Researcher: The target is a plasmid replication, integration and excision activator from Micromonosporaceae. This site mixes charged loops with exposed hydrophobic side chains, so a binder must repay the cost of stripping water from a chemically uneven surface.

Target sequence: MGRLLLDTSKVSYEVAVNPVPKLDQSGQQKFDRETKQPMWAVQLYALSEGSAEVINVTVVSPVMPAVAVRQPVVPMDLEALPWVNDRDGKVRSGVAFRASALTAMETAGV

Starting minibinder: SMSEEEEKEFEEKRAIIMEIMRIAFKYGYFAEYGEVGEGDETDAAALNAIIALFNALMNMSVEDLRELLRRLRGAESREEVKRLVAEYDKANAQ

Predicted structure:
Amino acid sequence: MGRLLLDTSKVSYEVAVNPVPKLDQSGQQKFDRETKQPMWAVQLYALSEGSAEVINVTVVSPVMPAVAVRQPVVPMDLEALPWVNDRDGKVRSGVAFRASALTAMETAGV
Amino acid sequence: SMSEEEEKEFEEKRAIIMEIMRIAFKYGYFAEYGEVGEGDETDAAALNAIIALFNALMNMSVEDLRELLRRLRGAESREEVKRLVAEYDKANAQ
Repeated sequence: MGRLLLDTSKVSYEVAVNPVPKLDQSGQQKFDRETKQPMWAVQLYALSEGSAEVINVTVVSPVMPAVAVRQPVVPMDLEALPWVNDRDGKVRSGVAFRASALTAMETAGV
Repeated sequence: SMSEEEEKEFEEKRAIIMEIMRIAFKYGYFAEYGEVGEGDETDAAALNAIIALFNALMNMSVEDLRELLRRLRGAESREEVKRLVAEYDKANAQ
């Protein structure tokens, strides 16, 4: 399953909740296998003309991303990672999102 | 920049929250929303519930978190754990 680069130029993103550690099935923070850095889950509102969606974006960073609820951001190198899992004949699917960073949009309204 | 006292409180708060989350996972709290899978393979509703609970806990005082953790450690059933966590879980639609 390939990664799909997303065009962010026509969508506005706003942090929906403060960033949290990305957790595994036992409730422990996940770490990236290559960089050994902690992984963070950042929920964003993705706003475009006439629609709003919520996406959960994984960011790998040694510290919690310095963004907060209501902060406009640009997710850098935003990718969609479709997944499919078949266990005991039960098929599940979804889309994960990853970004290399979140760039805070510095406006007067912070 | 955080003072030494602020840094200590933040570290304590995070440690308590992580333990609460571990208990929630252990008793299957998030499984009611969907399957919690390896890596990125968690159902969207379960992932949203995990994020929402963590964020709700971050908005609590350290004192309230200590009390919630104490209650959770004294719980003896899945239903009691789920009730206690749900009391503070703002991700649940009421």

Modeller: Every structure and effect here is computed, not measured, and rests on a model's assessment of a predicted interface. Residues belong to the binder unless I assign them to the target.

Researcher: Is M18L/E38Y better, worse or the same as the start?

Modeller: Far worse, by prediction. M18, in helix 1, rests against target L23 and Q28, while loop residue E38 only grazes target Q25. The variant cannot be placed reliably, so contacts cannot tell us which substitution matters.

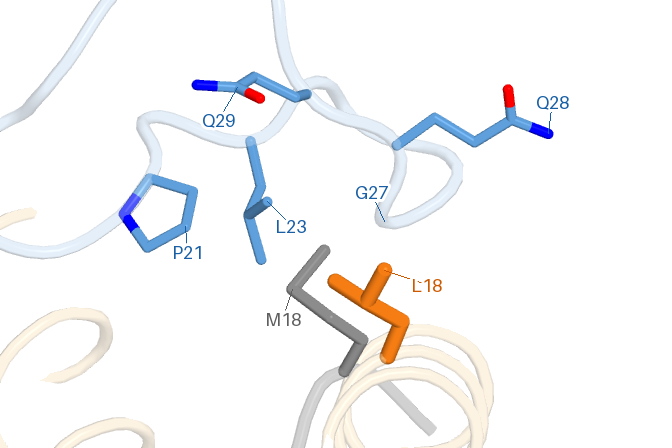
M18L near target L23 and Q28, with the old side chain gray, the new one orange and target residues blue. Dashes in these pictures mark polar contacts in a single prediction; only those that persist from model to model count as bonds in the text.

Researcher: How do you rate M18R?

Modeller: Harmful, the model suggests. Arginine keeps target Q28 but loses target L23, and V36 loses its backbone hydrogen bond to target Q25. A charged group probably suits that leucine less than methionine does.

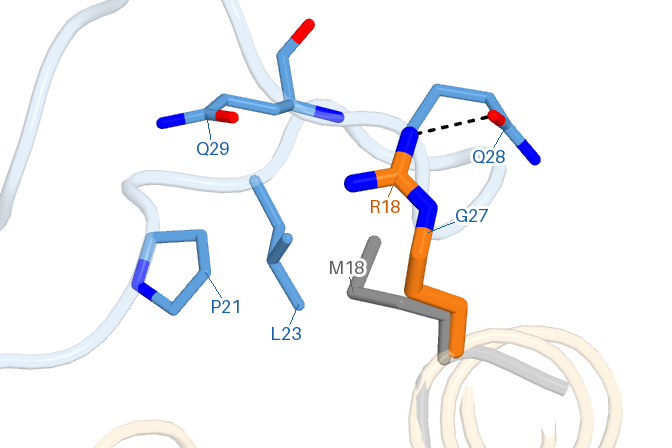
M18R beside target L23 and Q28.

Researcher: Is F25H/V36E/E41V positive, negative or null for affinity?

Modeller: Strongly negative in the prediction. F25 covers target L23 and Q25 through G27, V36 meets target Q25, and E41 lies on target W83 while hydrogen bonding to target N85 and R92. With no dependable pose for the variant, the cause stays unresolved.

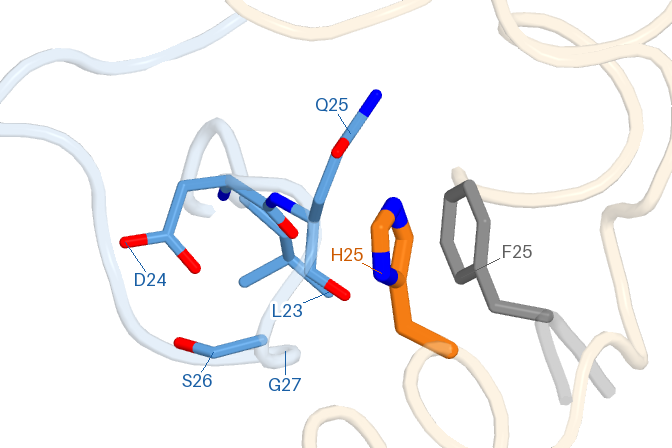
F25H beside target L23 through G27.

Researcher: Does F54L make it bind better?

Modeller: Yes, predicted binding rises, and this becomes the baseline. In helix 3, leucine keeps target V20 and trades target P21 for L23. G37 gains a backbone hydrogen bond to target K30, although R14 leaves target W40. The benefit may come from the interface resettling.

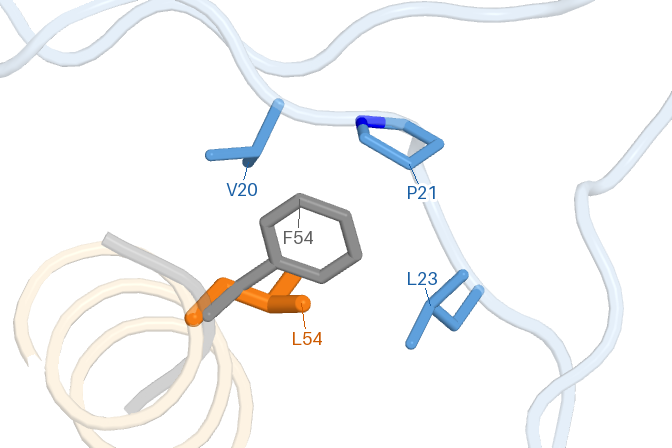
F54L with target V20, P21 and L23.

Researcher: How does G39E/L47E compare with that baseline?

Modeller: Better, as modelled, so both carry forward. E47, in helix 3, keeps leucine's contact with target N56 and takes over D40's salt bridge to target K22. In the loop, E39 retains the backbone bond to target K30 and adds a hydrogen bond to target R33's backbone, despite approaching the acidic target D32. Acids plausibly suit these basic surroundings, though neither substitution is isolated.

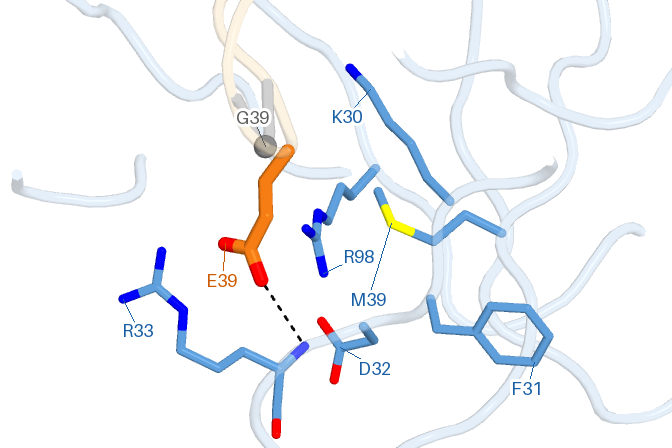
G39E near target K30, D32 and R33.

Researcher: What is your rating of V36Y?

Modeller: Very harmful to expected binding. Tyrosine keeps valine's contacts with target D24 and Q25 and hydrogen bonds to target L23's backbone. However, G37 loses its bond to target K30, and E39 its bond to target R33. The larger ring may displace the binder's loop.

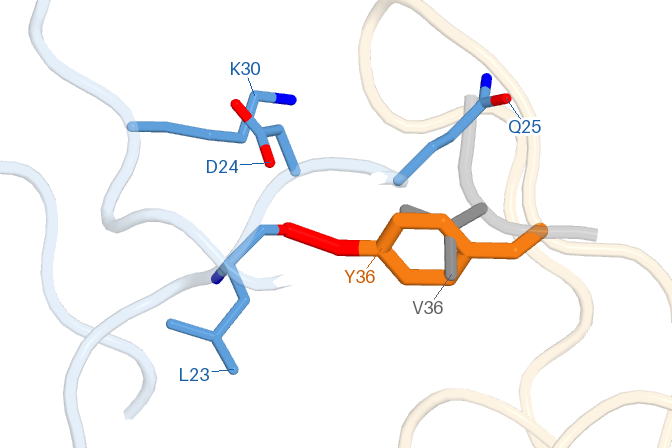
V36Y among target L23, D24, Q25 and K30.

Researcher: Which way does M18Y/E39R/E41Y move affinity?

Modeller: Sharply down, by prediction. Y18 settles against target P21, which methionine only brushes. R39 puts positive charge beside target R33 and loses the hydrogen bond there, while Y41 touches target N85 without glutamate's hydrogen bond. Repulsion and lost polar pairing could both contribute.

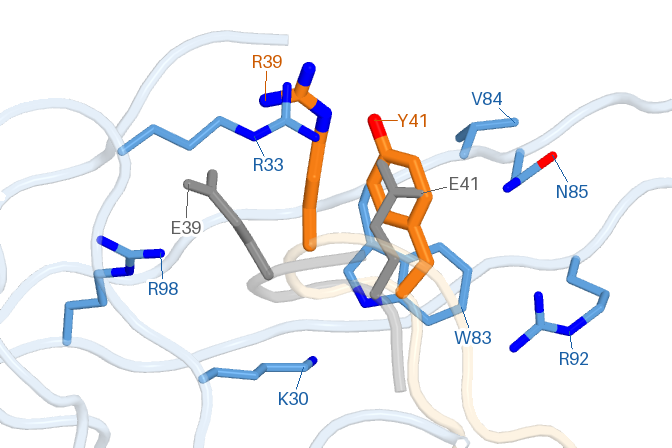
E39R and E41Y with target R33, W83 and N85.

Researcher: Does E47I/R78K improve binding?

Modeller: No, modelled binding is much weaker. Isoleucine still touches target N56 but cannot form a salt bridge with target K22, which pairs with D40 again. Position 78, in helix 5, has no lasting target contact either way, so I suspect the lost acid.

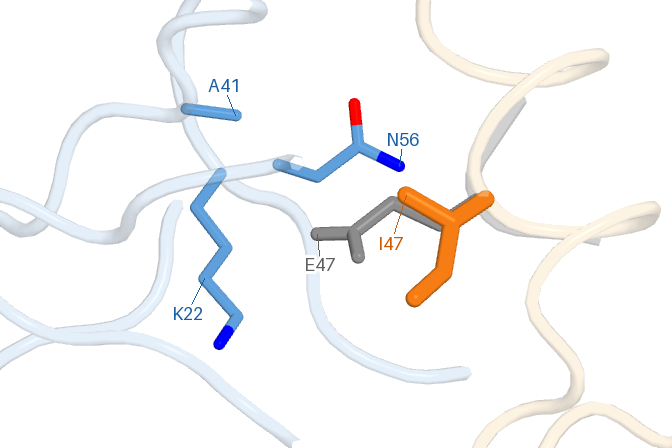
E47I near target K22, A41 and N56.

Researcher: Is F25Q/G37Q/N48L better, worse or the same?

Modeller: Far worse in the model, with no trustworthy placement. It removes the ring against target L23, replaces the flexible glycine bonded to target K30, and deletes the amide that hydrogen bonds to target Q43 and N56. Any of these could matter.

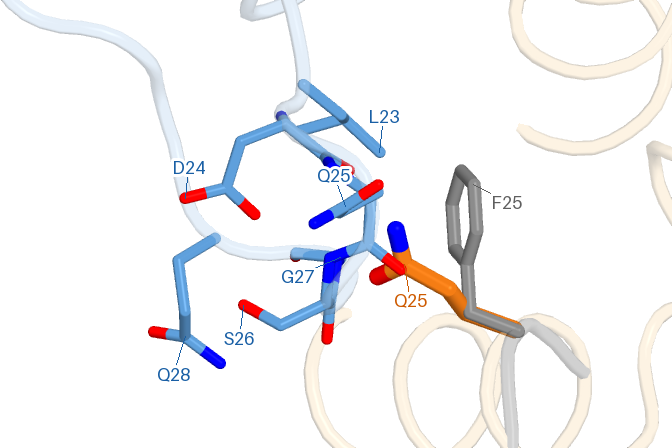
F25Q laid onto the earlier design's pose, near target L23 through Q28.

Researcher: Rate R14F/L54W/Y88F as a modification.

Modeller: Beneficial, by prediction, and all three join the baseline. Where R14 has no steady partner, F14 meets target P21 and W40. W54 covers target V20 and P21 instead of V20 and L23, and F10 gains target M64. Position 88 stays off the interface. Rings often pack well against proline, which may help, but no single substitution earns the credit.

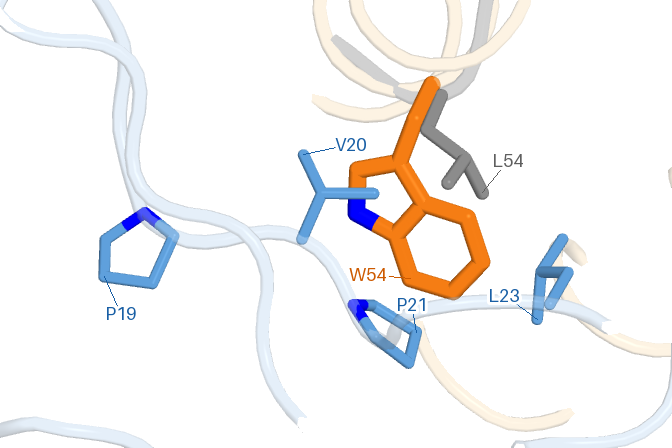
L54W beside target V20, P21 and L23.

Researcher: Is E35D/E38D/D40M positive, negative or null?

Modeller: Strongly negative for computed affinity. E35 pairs with target R87, K90 and R92, whereas the shorter D35 reaches only the last. Position 38 switches from target R33 to R87. M40 lies against target T58, A96 and R98 but forfeits the salt bridge to target R98 and the backbone bond to target W83. Extra packing apparently cannot replace that polar network.

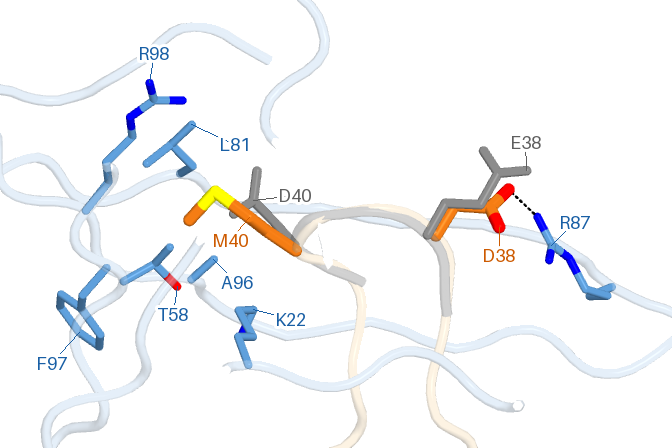
D40M and E38D with target T58, R87, A96 and R98.

Researcher: Does E39G/E41I/E47V strengthen binding?

Modeller: No, it is predicted to bind far worse. G39 loses target R33, I41 loses the hydrogen bonds to target N85 and R92, and V47 loses the salt bridge to target K22. Contacts with target W83 and N56 survive, suggesting these glutamates supply more than bulk.

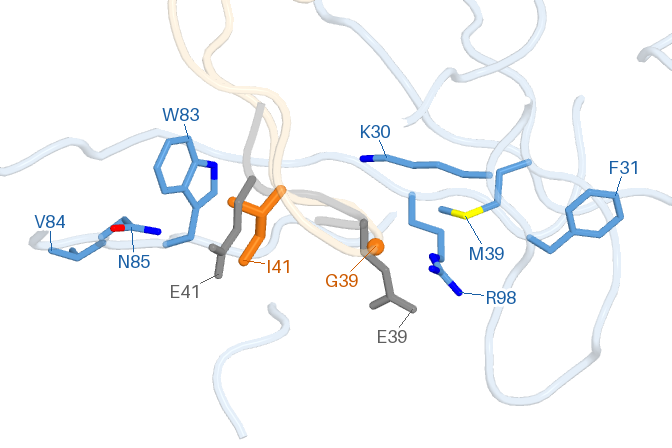
E39G and E41I near target K30, W83 and N85.

Researcher: How does F14Y compare?

Modeller: About the same, as computed, so F14 stays. Tyrosine keeps target P21 and exchanges target W40 for M64. Its hydroxyl brings no evident advantage.

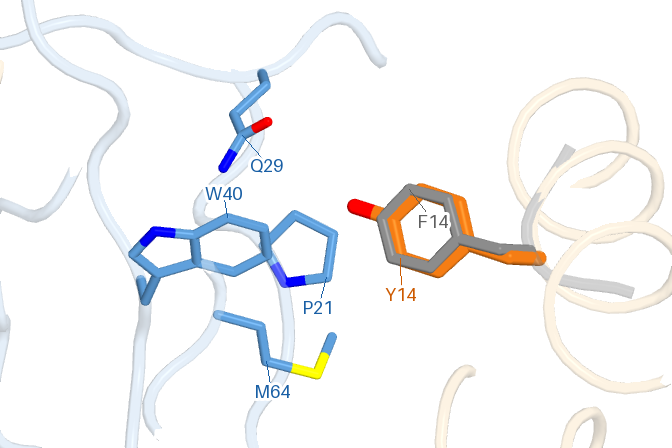
F14Y with target P21, W40 and M64.

Researcher: How would you rate E35K/W54Y?

Modeller: Harmful in the prediction. K35 still touches target R92 but gives up the salt bridges to target R87, K90 and R92. Y54 retains target V20 and P21, though F10 and F14 lose target M64 and W40, respectively. Charge reversal is the likelier cause, but the smaller ring may contribute.

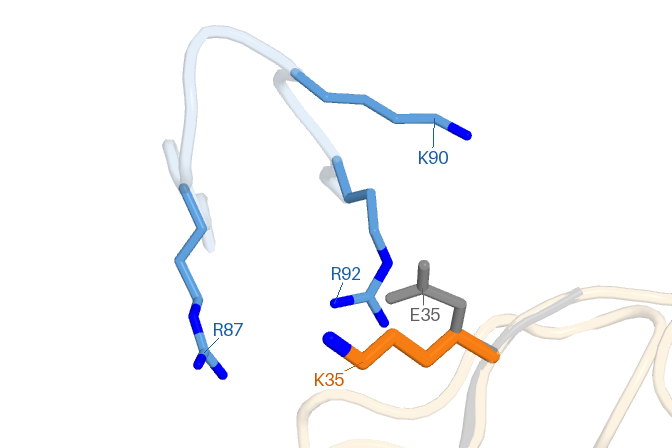
E35K facing target R87, K90 and R92.

Researcher: What does F14G/T42D do to affinity?

Modeller: The expected effect is roughly null, and the baseline stands. Glycine abandons target P21 and W40, while D42 replaces threonine's hydrogen bond to target K30 with salt bridges to target K22 and K30. Loss and gain may cancel, or both may be small.

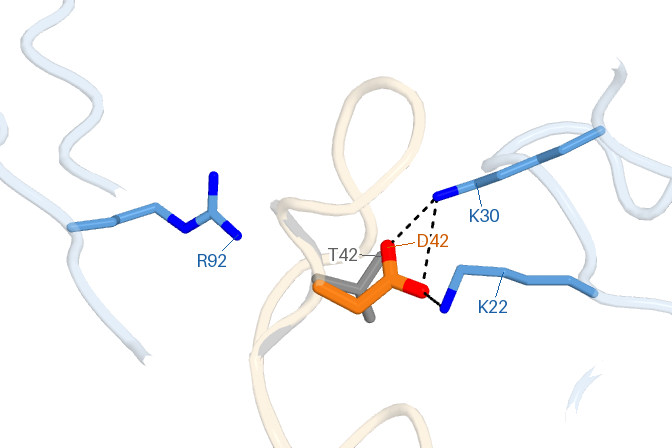
T42D near target K22 and K30.

Researcher: Does R22K help binding?

Modeller: No, predicted binding holds about level, so R22 remains. Arginine skims target S26 and G27, and lysine rests on the latter. The charge is conserved, and neither forms a salt bridge with the target.

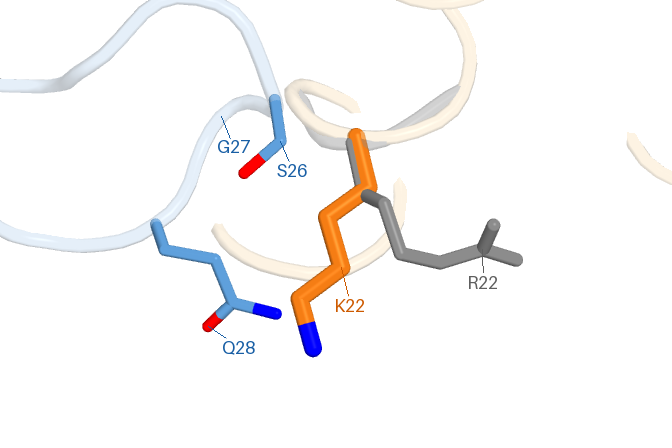
R22K beside target S26, G27 and Q28.

Researcher: Is M21I/D40Q/W54F better, worse or the same?

Modeller: Far worse as modelled, and the binder docks differently. Position 21 moves from target L23 to V84, and position 54 from target V20 and P21 to L4 and P82. Q40 leaves target W83, A96 and R98 for K22 and K30. Both variants that replace D40 fare badly, which suggests an anchoring role without isolating it.

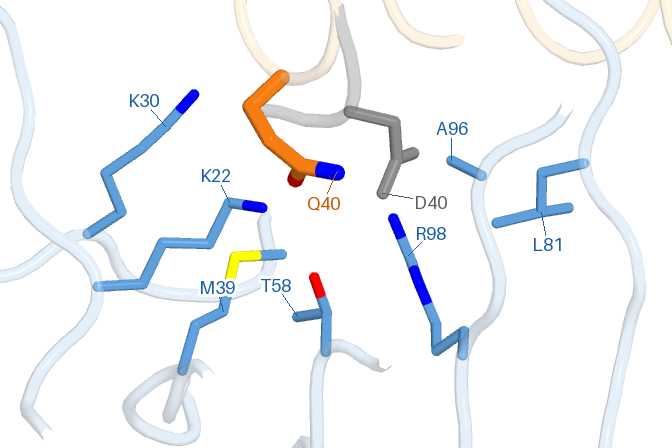
D40Q with target K22, K30, A96 and R98.

Researcher: Your rating for F25N/E41K/I51V?

Modeller: Harmful to computed binding. N25 gives up target L23 but hydrogen bonds to the backbone of target Q25 and S26. V51 keeps target V20. K41 loses the bond to target N85 and brings positive charge near target R92, a plausible penalty, although its backbone bond there persists.

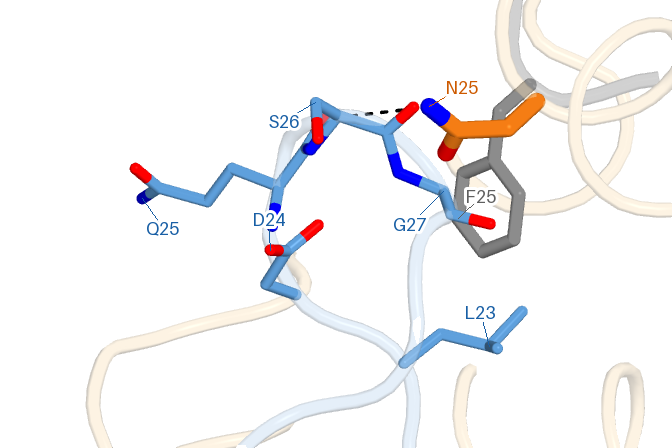
F25N near target L23, Q25, S26 and G27.

Researcher: Is F25D/E39Q/N55S positive, negative or null?

Modeller: Essentially null for predicted affinity, so none is kept. D25 loses most of the ring's contacts but bonds to target G27's backbone. Q39 removes the like charge beside target D32 and adds a bond to target F31's backbone, while S55 barely reaches asparagine's partner, target V17. Neither F25 nor E39 appears indispensable in this combination.

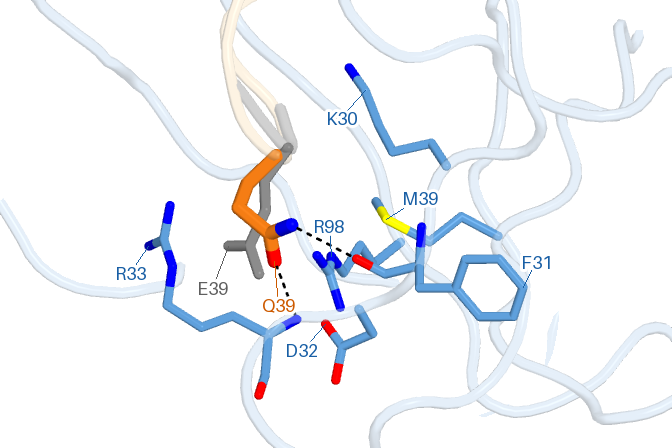
E39Q beside target K30 through R33.

Researcher: Which design ranks highest overall?

Modeller: The one carrying R14F/G39E/L47E/F54W/Y88F, predicted to bind far better than the start, with a confidently modelled interface.

Its sequence: SMSEEEEKEFEEKFAIIMEIMRIAFKYGYFAEYGEVGEEDETDAAAENAIIALWNALMNMSVEDLRELLRRLRGAESREEVKRLVAEFDKANAQ

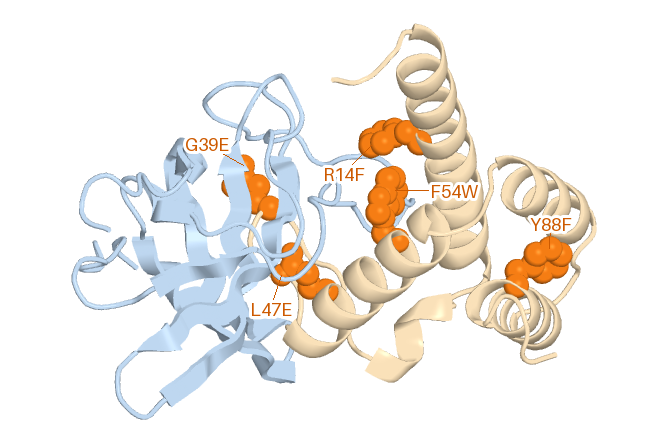
The whole complex, with the target pale blue, the binder pale orange and side chains that differ from the start as orange spheres.

Researcher: What does this target want from a binder?

Modeller: The predictions favor acids facing its basic residues: E35 at target R87, K90 and R92, D40 at target R98, and E47 at target K22. E41 and N48 add hydrogen bonds to the target's strands, while compact V36 and G37 seem to let the loop lie close.

They also favor nonpolar side chains over target V20, P21 and L23, supplied by M18, M21, I51 and W54. Positions 14, 22, 25 and 39 accept some alternatives, in several cases alongside other substitutions.

They argue against arginine at 18 and tyrosine at 36, each seen alone. Evidence from combined substitutions, which is less certain for each position, also argues against positive charge at 35, 39 or 41, and against trading the acids at 40, 41 or 47 for hydrophobic side chains.